Biochemist: A leucine in a loop of small and polar residues marks this site on a Leviviricetes coat protein.

The target is: MSLAASLTLKNEAASNRTFVETIVQPNGRTRLDSATSLQTPTKLVISHSTSGTGDGLVDRHLIQATRVELDSNGVPFTTIVNLTIAVPRKSTSNTTVYDLVSFIKDLIDTGGVKSADLDAILLGQS

The starting minibinder is: SSEEEAEEAREEALLRQYLELVRNAFKNIARLIREGKSPEEVREYIAAMAAFLAKNEPHFLEIVARRRRRQ

Backbone model:
């Protein structure tokens, strides 16, 4: 079972955007926001890898959102937001991942709107 | 000129990207059907992909027309 070929996600304004599969590979998929263009796409990449050996095996998952925009001179620039999840294969449940993801969610998206902490982080605060 | 060469390279890349997207769309539809996805999921994918292709089609056709006039 895989994630749906078309994922509907809410943007910051709570509007629905549909990300459609464009590239399908054994270890990952690239989706494009169907409301954007090939010149200035919004992409969602979900991909997986495994590193290490034996008891040290770690499964890694990338959730990457990117957006290409044009400056006033028509020159493209890219913004990237990544969430990387590294799970030792010896882990016996997903509850640690749920907990850690919950902390990050709480830090940056209090109630589904942009939080003041995210703004502070973008200004270089820790 | 070097500016003209850069513009032609960008146009070529966009043409290739658009054509590859069209090819992948058909491959993905066929895959969804082979995997036994529901008619609703297949329809939703087709509708969203068609909207994306339609948004990009006028730009693609403009490039094609421009290149044809140069030949």

Structural biologist: That is target Leu38, and two binder helices face its loop and the neighboring strands. All structures and outcomes here are predictions, with no measurements behind them.

Biochemist: What does the first step, Y18E/E41K, do?

Structural biologist: Binder Tyr18 rests on target Leu38, and Glu41 hydrogen-bonds to the target's Ala5 backbone. The pair is predicted to diminish binding, so the start remains the parent. No reliable pose emerges, though a charge may suit that leucine poorly.

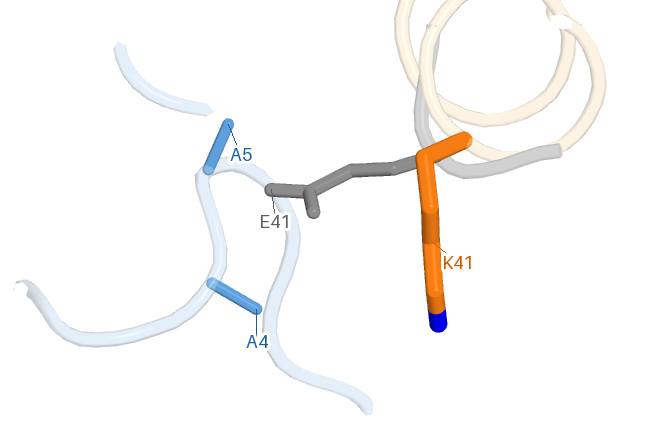
E41K near target Ala4 and Ala5, with the old side chain gray, the new orange and the target blue. Throughout, dashed lines are the polar contacts of just the one model drawn; the discussion ignores those that don't recur across predictions.

Biochemist: And F52S/K55T, in helix 2?

Structural biologist: Phe52 covers target Leu32, Ser34 and Thr36 through Leu38; Lys55 meets target Ala35 and Thr36. This comes out far ahead in the prediction and becomes the parent. Ser52 touches target Ser34, whose backbone hydrogen-bonds to binder Thr55. Losing the ring may let the loop settle.

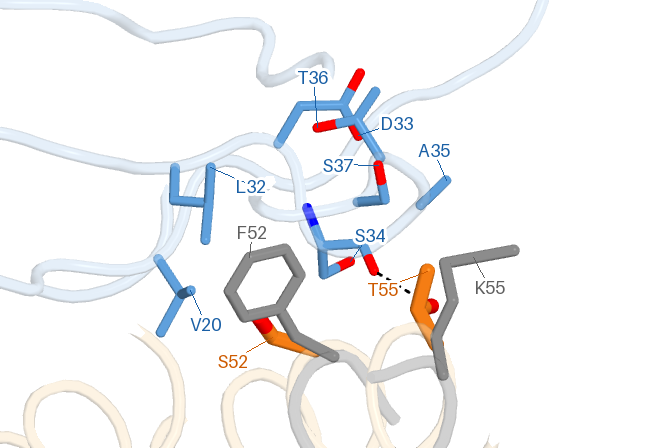
F52S/K55T beside target Val20 and Leu32 through Ser37.

Biochemist: What about Y18V/L32V/E44Q?

Structural biologist: The old residues meet target Leu38, Ala5 and, faintly, Ser6, respectively. A much weaker binder is expected, so the parent stays. Val32 keeps its contact and Gln44 bonds to target Thr8, but Val18 hardly reaches the leucine, a plausible cost.

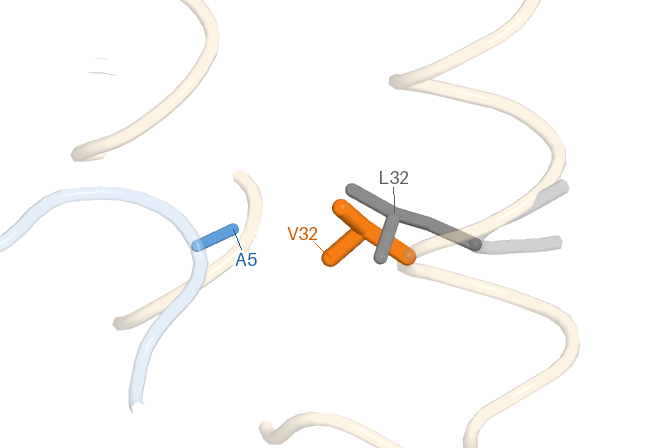
L32V beside target Ala5.

Biochemist: How does S38P/H59Q fare?

Structural biologist: Ser38, in the binder's loop, has no steady partner; His59 grazes target Ser37 and Gln39. The pair is predicted to stabilize the complex and is kept. Gln59 hydrogen-bonds to both, while proline might stiffen the binder's loop.

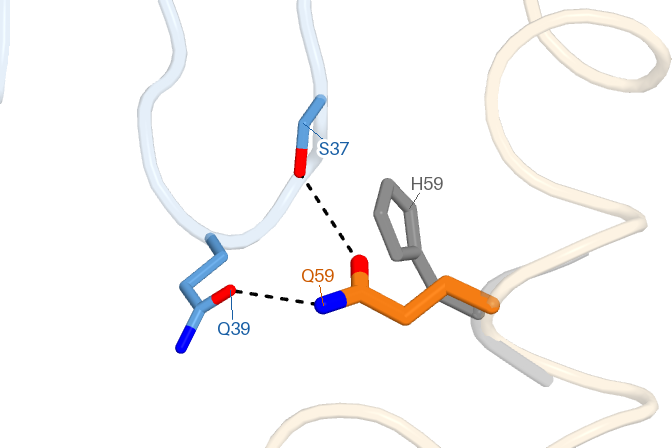
H59Q beside target Ser37 and Gln39.

Biochemist: And L14P/R31Y, in helix 1?

Structural biologist: Leu14 touches target Leu38 and Gln39. Arg31 forms a salt bridge with target Glu21 and leans on target Val24. Predicted binding diminishes sharply, and both replacements are dropped. Tyr31 loses those contacts, while Pro14 keeps only the glutamine and may distort the helix.

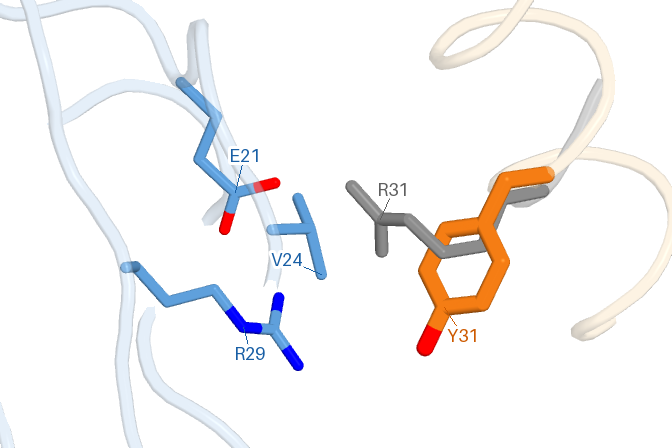
R31Y with target Glu21, Val24 and Arg29.

Biochemist: What happens with E8I/A30G/V64M?

Structural biologist: None of these positions steadily touches the target. The variant is expected to be a stronger binder and becomes the parent. The new residues form no steady contacts either, leaving the gain unexplained.

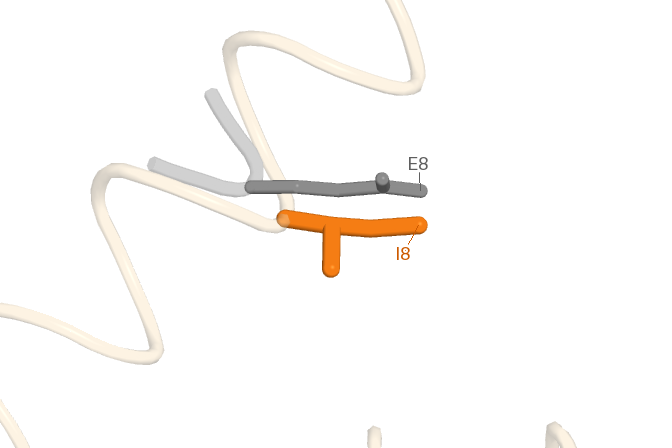
E8I, with no target residue close enough to draw.

Biochemist: And R31Q/N56A?

Structural biologist: Arg31 holds its salt bridge; Asn56 touches target Ser37 and Leu38, bonding to the latter's backbone. This falls far behind in the prediction and is discarded. Gln31 loses contact and Ala56 merely touches the leucine, so either missing polar link could matter.

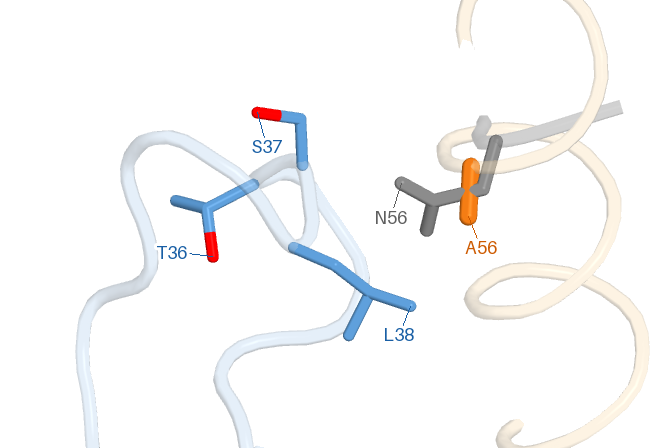
N56A beside target Thr36, Ser37 and Leu38.

Biochemist: What of E5D/A6E/S52F/T55K?

Structural biologist: Binder Glu5 and Ala6 lack steady contacts; Ser52 and Thr55 engage target Ser34. The set is predicted to destabilize the complex, so the parent stands. Phe52 spreads over the loop again and Lys55 lacks the backbone bond, suggesting that fit matters more than coverage.

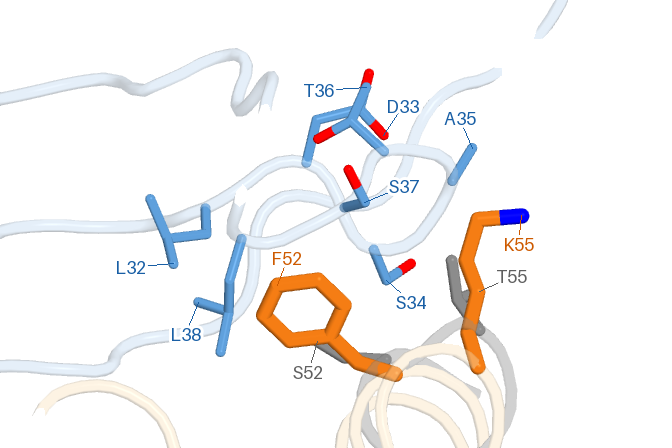
S52F/T55K along target Leu32 through Leu38.

Biochemist: How about L15A/Y18F/A50G/T55R?

Structural biologist: Leu15 and Ala50 have no steady partners, Tyr18 meets target Leu38, and Thr55 meets target Ser34 and Thr36. This step is predicted to boost binding and carries forward. Phe18 retains the leucine contact, so the hydroxyl seems dispensable. Arg55 lies along target Ala35 and Thr36, bonding to the alanine's backbone, which may help.

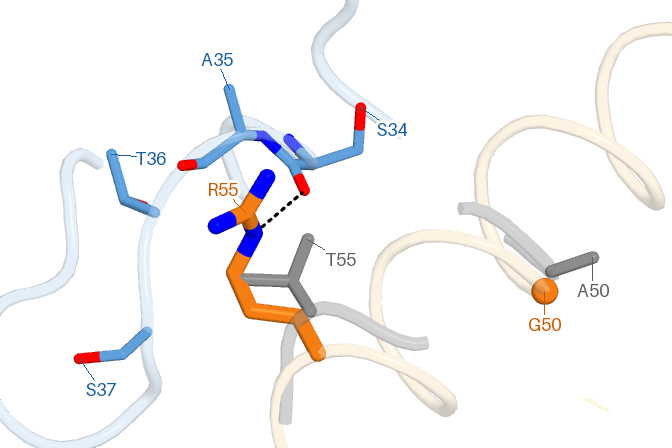
T55R/A50G with target Ser34 through Ser37.

Biochemist: And Q17N/E41Y?

Structural biologist: Gln17 brushes target Leu38, and Glu41 bonds to the target's Ala5 backbone. Predicted binding is essentially unchanged, so the parent stays. Both contacts persist; added packing by Tyr41 may be offset by contacts lost at target Ser6 and Thr18.

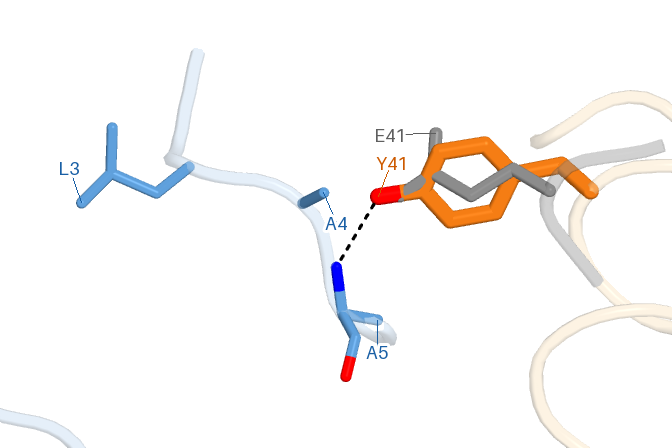
E41Y near target Leu3, Ala4 and Ala5.

Biochemist: What does L21F/K37I/Y45M/A48G give?

Structural biologist: Leu21 meets target Thr22, Leu32 and Leu38. Tyr45 lies against target Ala5, Val20 and Glu21, bonding to the glutamate's backbone. Lys37 grazes target Ser2, and Ala48 touches target Thr18. The variant is expected to be a far weaker binder and is dropped. With no dependable pose, losing the tyrosine is just one possible cause.

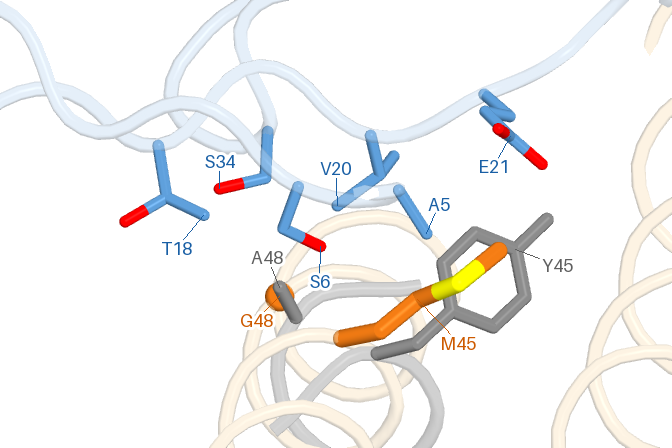
Y45M/A48G near target Ala5, Thr18, Val20 and Glu21.

Biochemist: And L21I/E44R/N56D?

Structural biologist: Leu21 has those same three partners, Glu44 touches target Ser6, and Asn56 holds the target loop. The set is predicted to destabilize the complex greatly and is not kept. Ile21 loses target Leu32, and Arg44 only skims the serine. Asp56 preserves the loop contacts, though its charge may be costly beside a leucine.

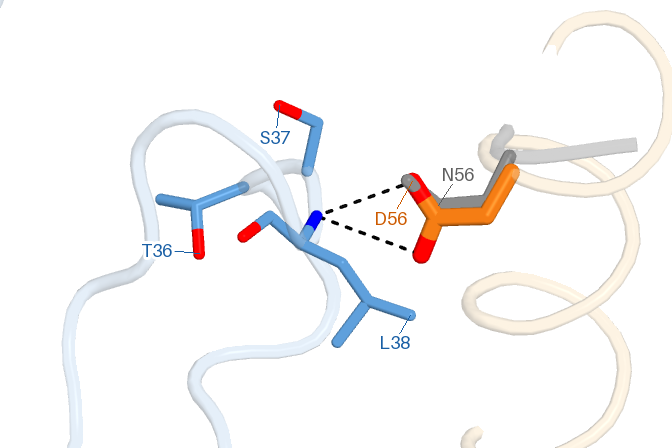
N56D beside target Thr36, Ser37 and Leu38.

Biochemist: What about N28S/N56M?

Structural biologist: Both asparagines bond to target backbone, Asn28 at Glu21 and Thr22, Asn56 at Leu38. The pair comes out behind in the prediction, leaving the parent in place. Ser28 still bonds to target Glu21 and Met56 adds packing on target Leu32, but that apparently cannot replace the backbone bonds.

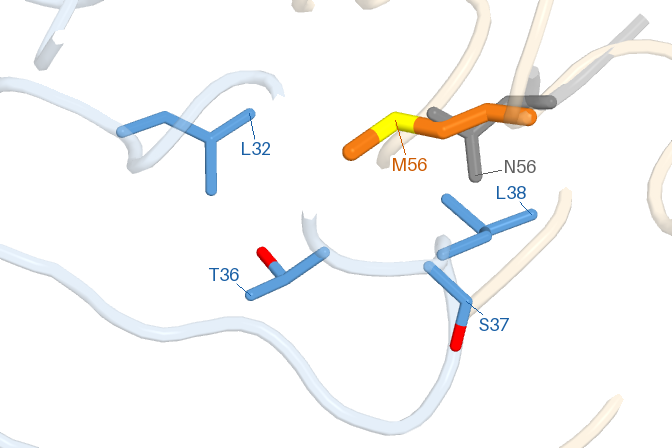
N56M with target Leu32 and Thr36 through Leu38.

Biochemist: And L14H/N28Y/E44L/M49V?

Structural biologist: Leu14 meets target Leu38 and Gln39, Asn28 the strand backbone, Glu44 target Ser6, and Met49 target Val20. A much weaker binder is expected, so none is retained. Three positions keep their partners, but Tyr28 shifts to target Thr22 through Val24, bonding to the valine's backbone. Its bulk may unseat the helix.

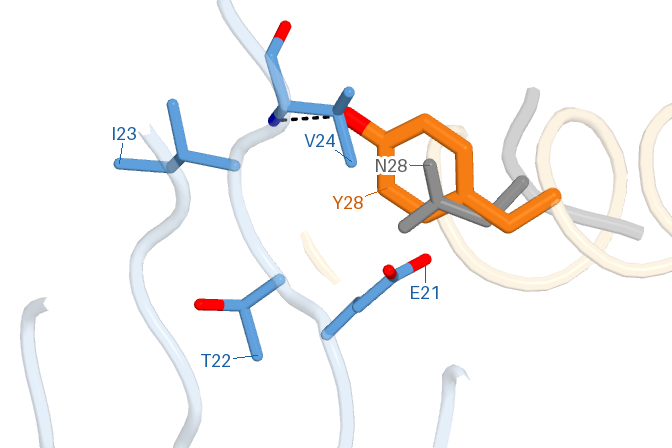
N28Y along target Glu21 through Val24.

Biochemist: How does L32M/Y45K do?

Structural biologist: Binder Leu32 and Tyr45 share target Ala5, and the tyrosine also engages target Val20 and Glu21. The pair is predicted to diminish binding severely and is discarded. No trustworthy pose results; lysine probably substitutes poorly for a ring on this largely nonpolar patch.

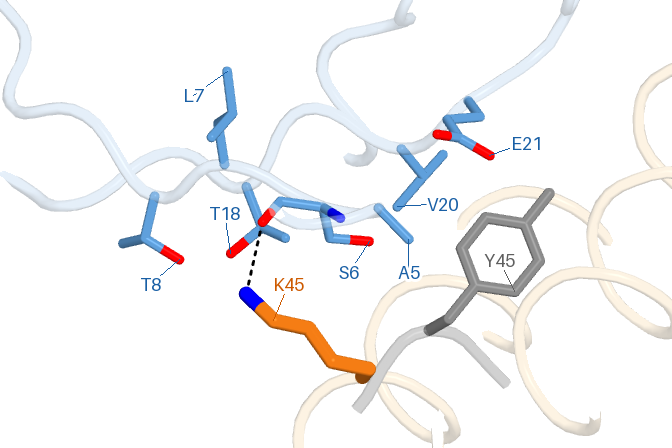
Y45K near target Ala5, Val20 and Glu21.

Biochemist: And R31F/K37R/Q59Y?

Structural biologist: Arg31 pairs with target Glu21, while Lys37 and Gln59 lightly touch target Ser2 and Gln39, respectively. The prediction puts this far behind the parent, which stays. Tyr59 rests on the glutamine and Arg37 bonds to the serine, but Phe31 loses the salt bridge. That loss, or repulsion between Arg37 and target Arg29, may outweigh the additions.

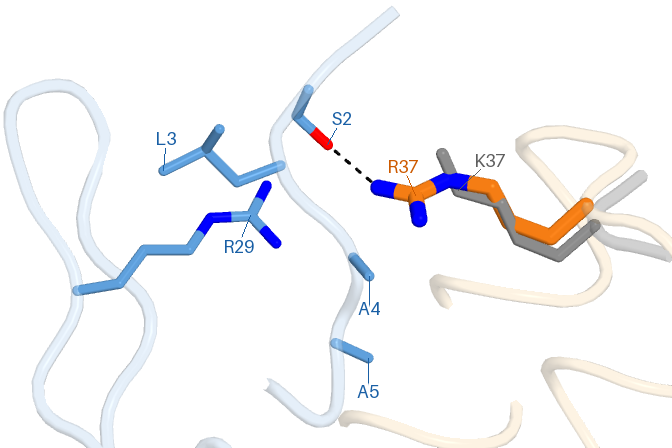
K37R near target Ser2 through Ala5 and Arg29.

Biochemist: Which design leads overall?

Structural biologist: The one carrying E8I/L15A/Y18F/A30G/S38P/A50G/F52S/K55R/H59Q/V64M, expected to be a far stronger binder than the start.

Its sequence is: SSEEEAEIAREEALARQFLELVRNAFKNIGRLIREGKPPEEVREYIAAMGASLARNEPQFLEIMARRRRRQ

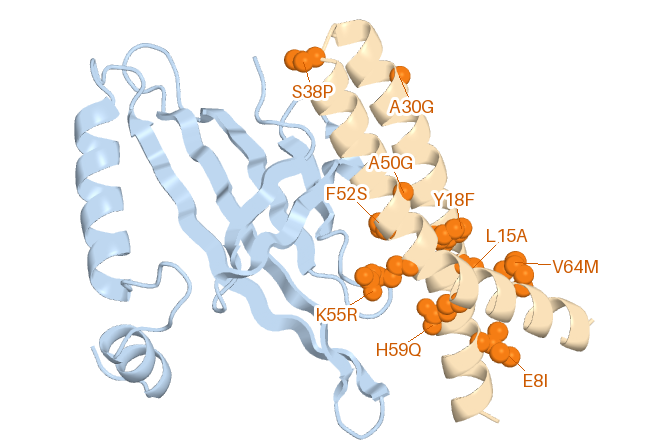
The final complex, with the target pale blue, the binder pale orange and side chains that differ from the start as orange spheres.

Biochemist: So what does this target want?

Structural biologist: Replacements come in groups, so individual roles are inferred. Along the strands, the predictions favor binder Tyr45 over target Ala5 and Val20, Asn28 bonding to backbone, and a positive Arg31 opposite target Glu21. Around target Leu38, they favor the binder's nonpolar Leu14 and Leu21, a ring at 18, and neutral Asn56 for the backbone bond. The rest of that loop seems to suit a small residue at binder position 52, threonine or arginine reaching backbone from 55, and perhaps glutamine at 59. They disfavor bulk at 28 or 52, charge at 18, 45 or 56, proline at 14, and giving up the salt bridge.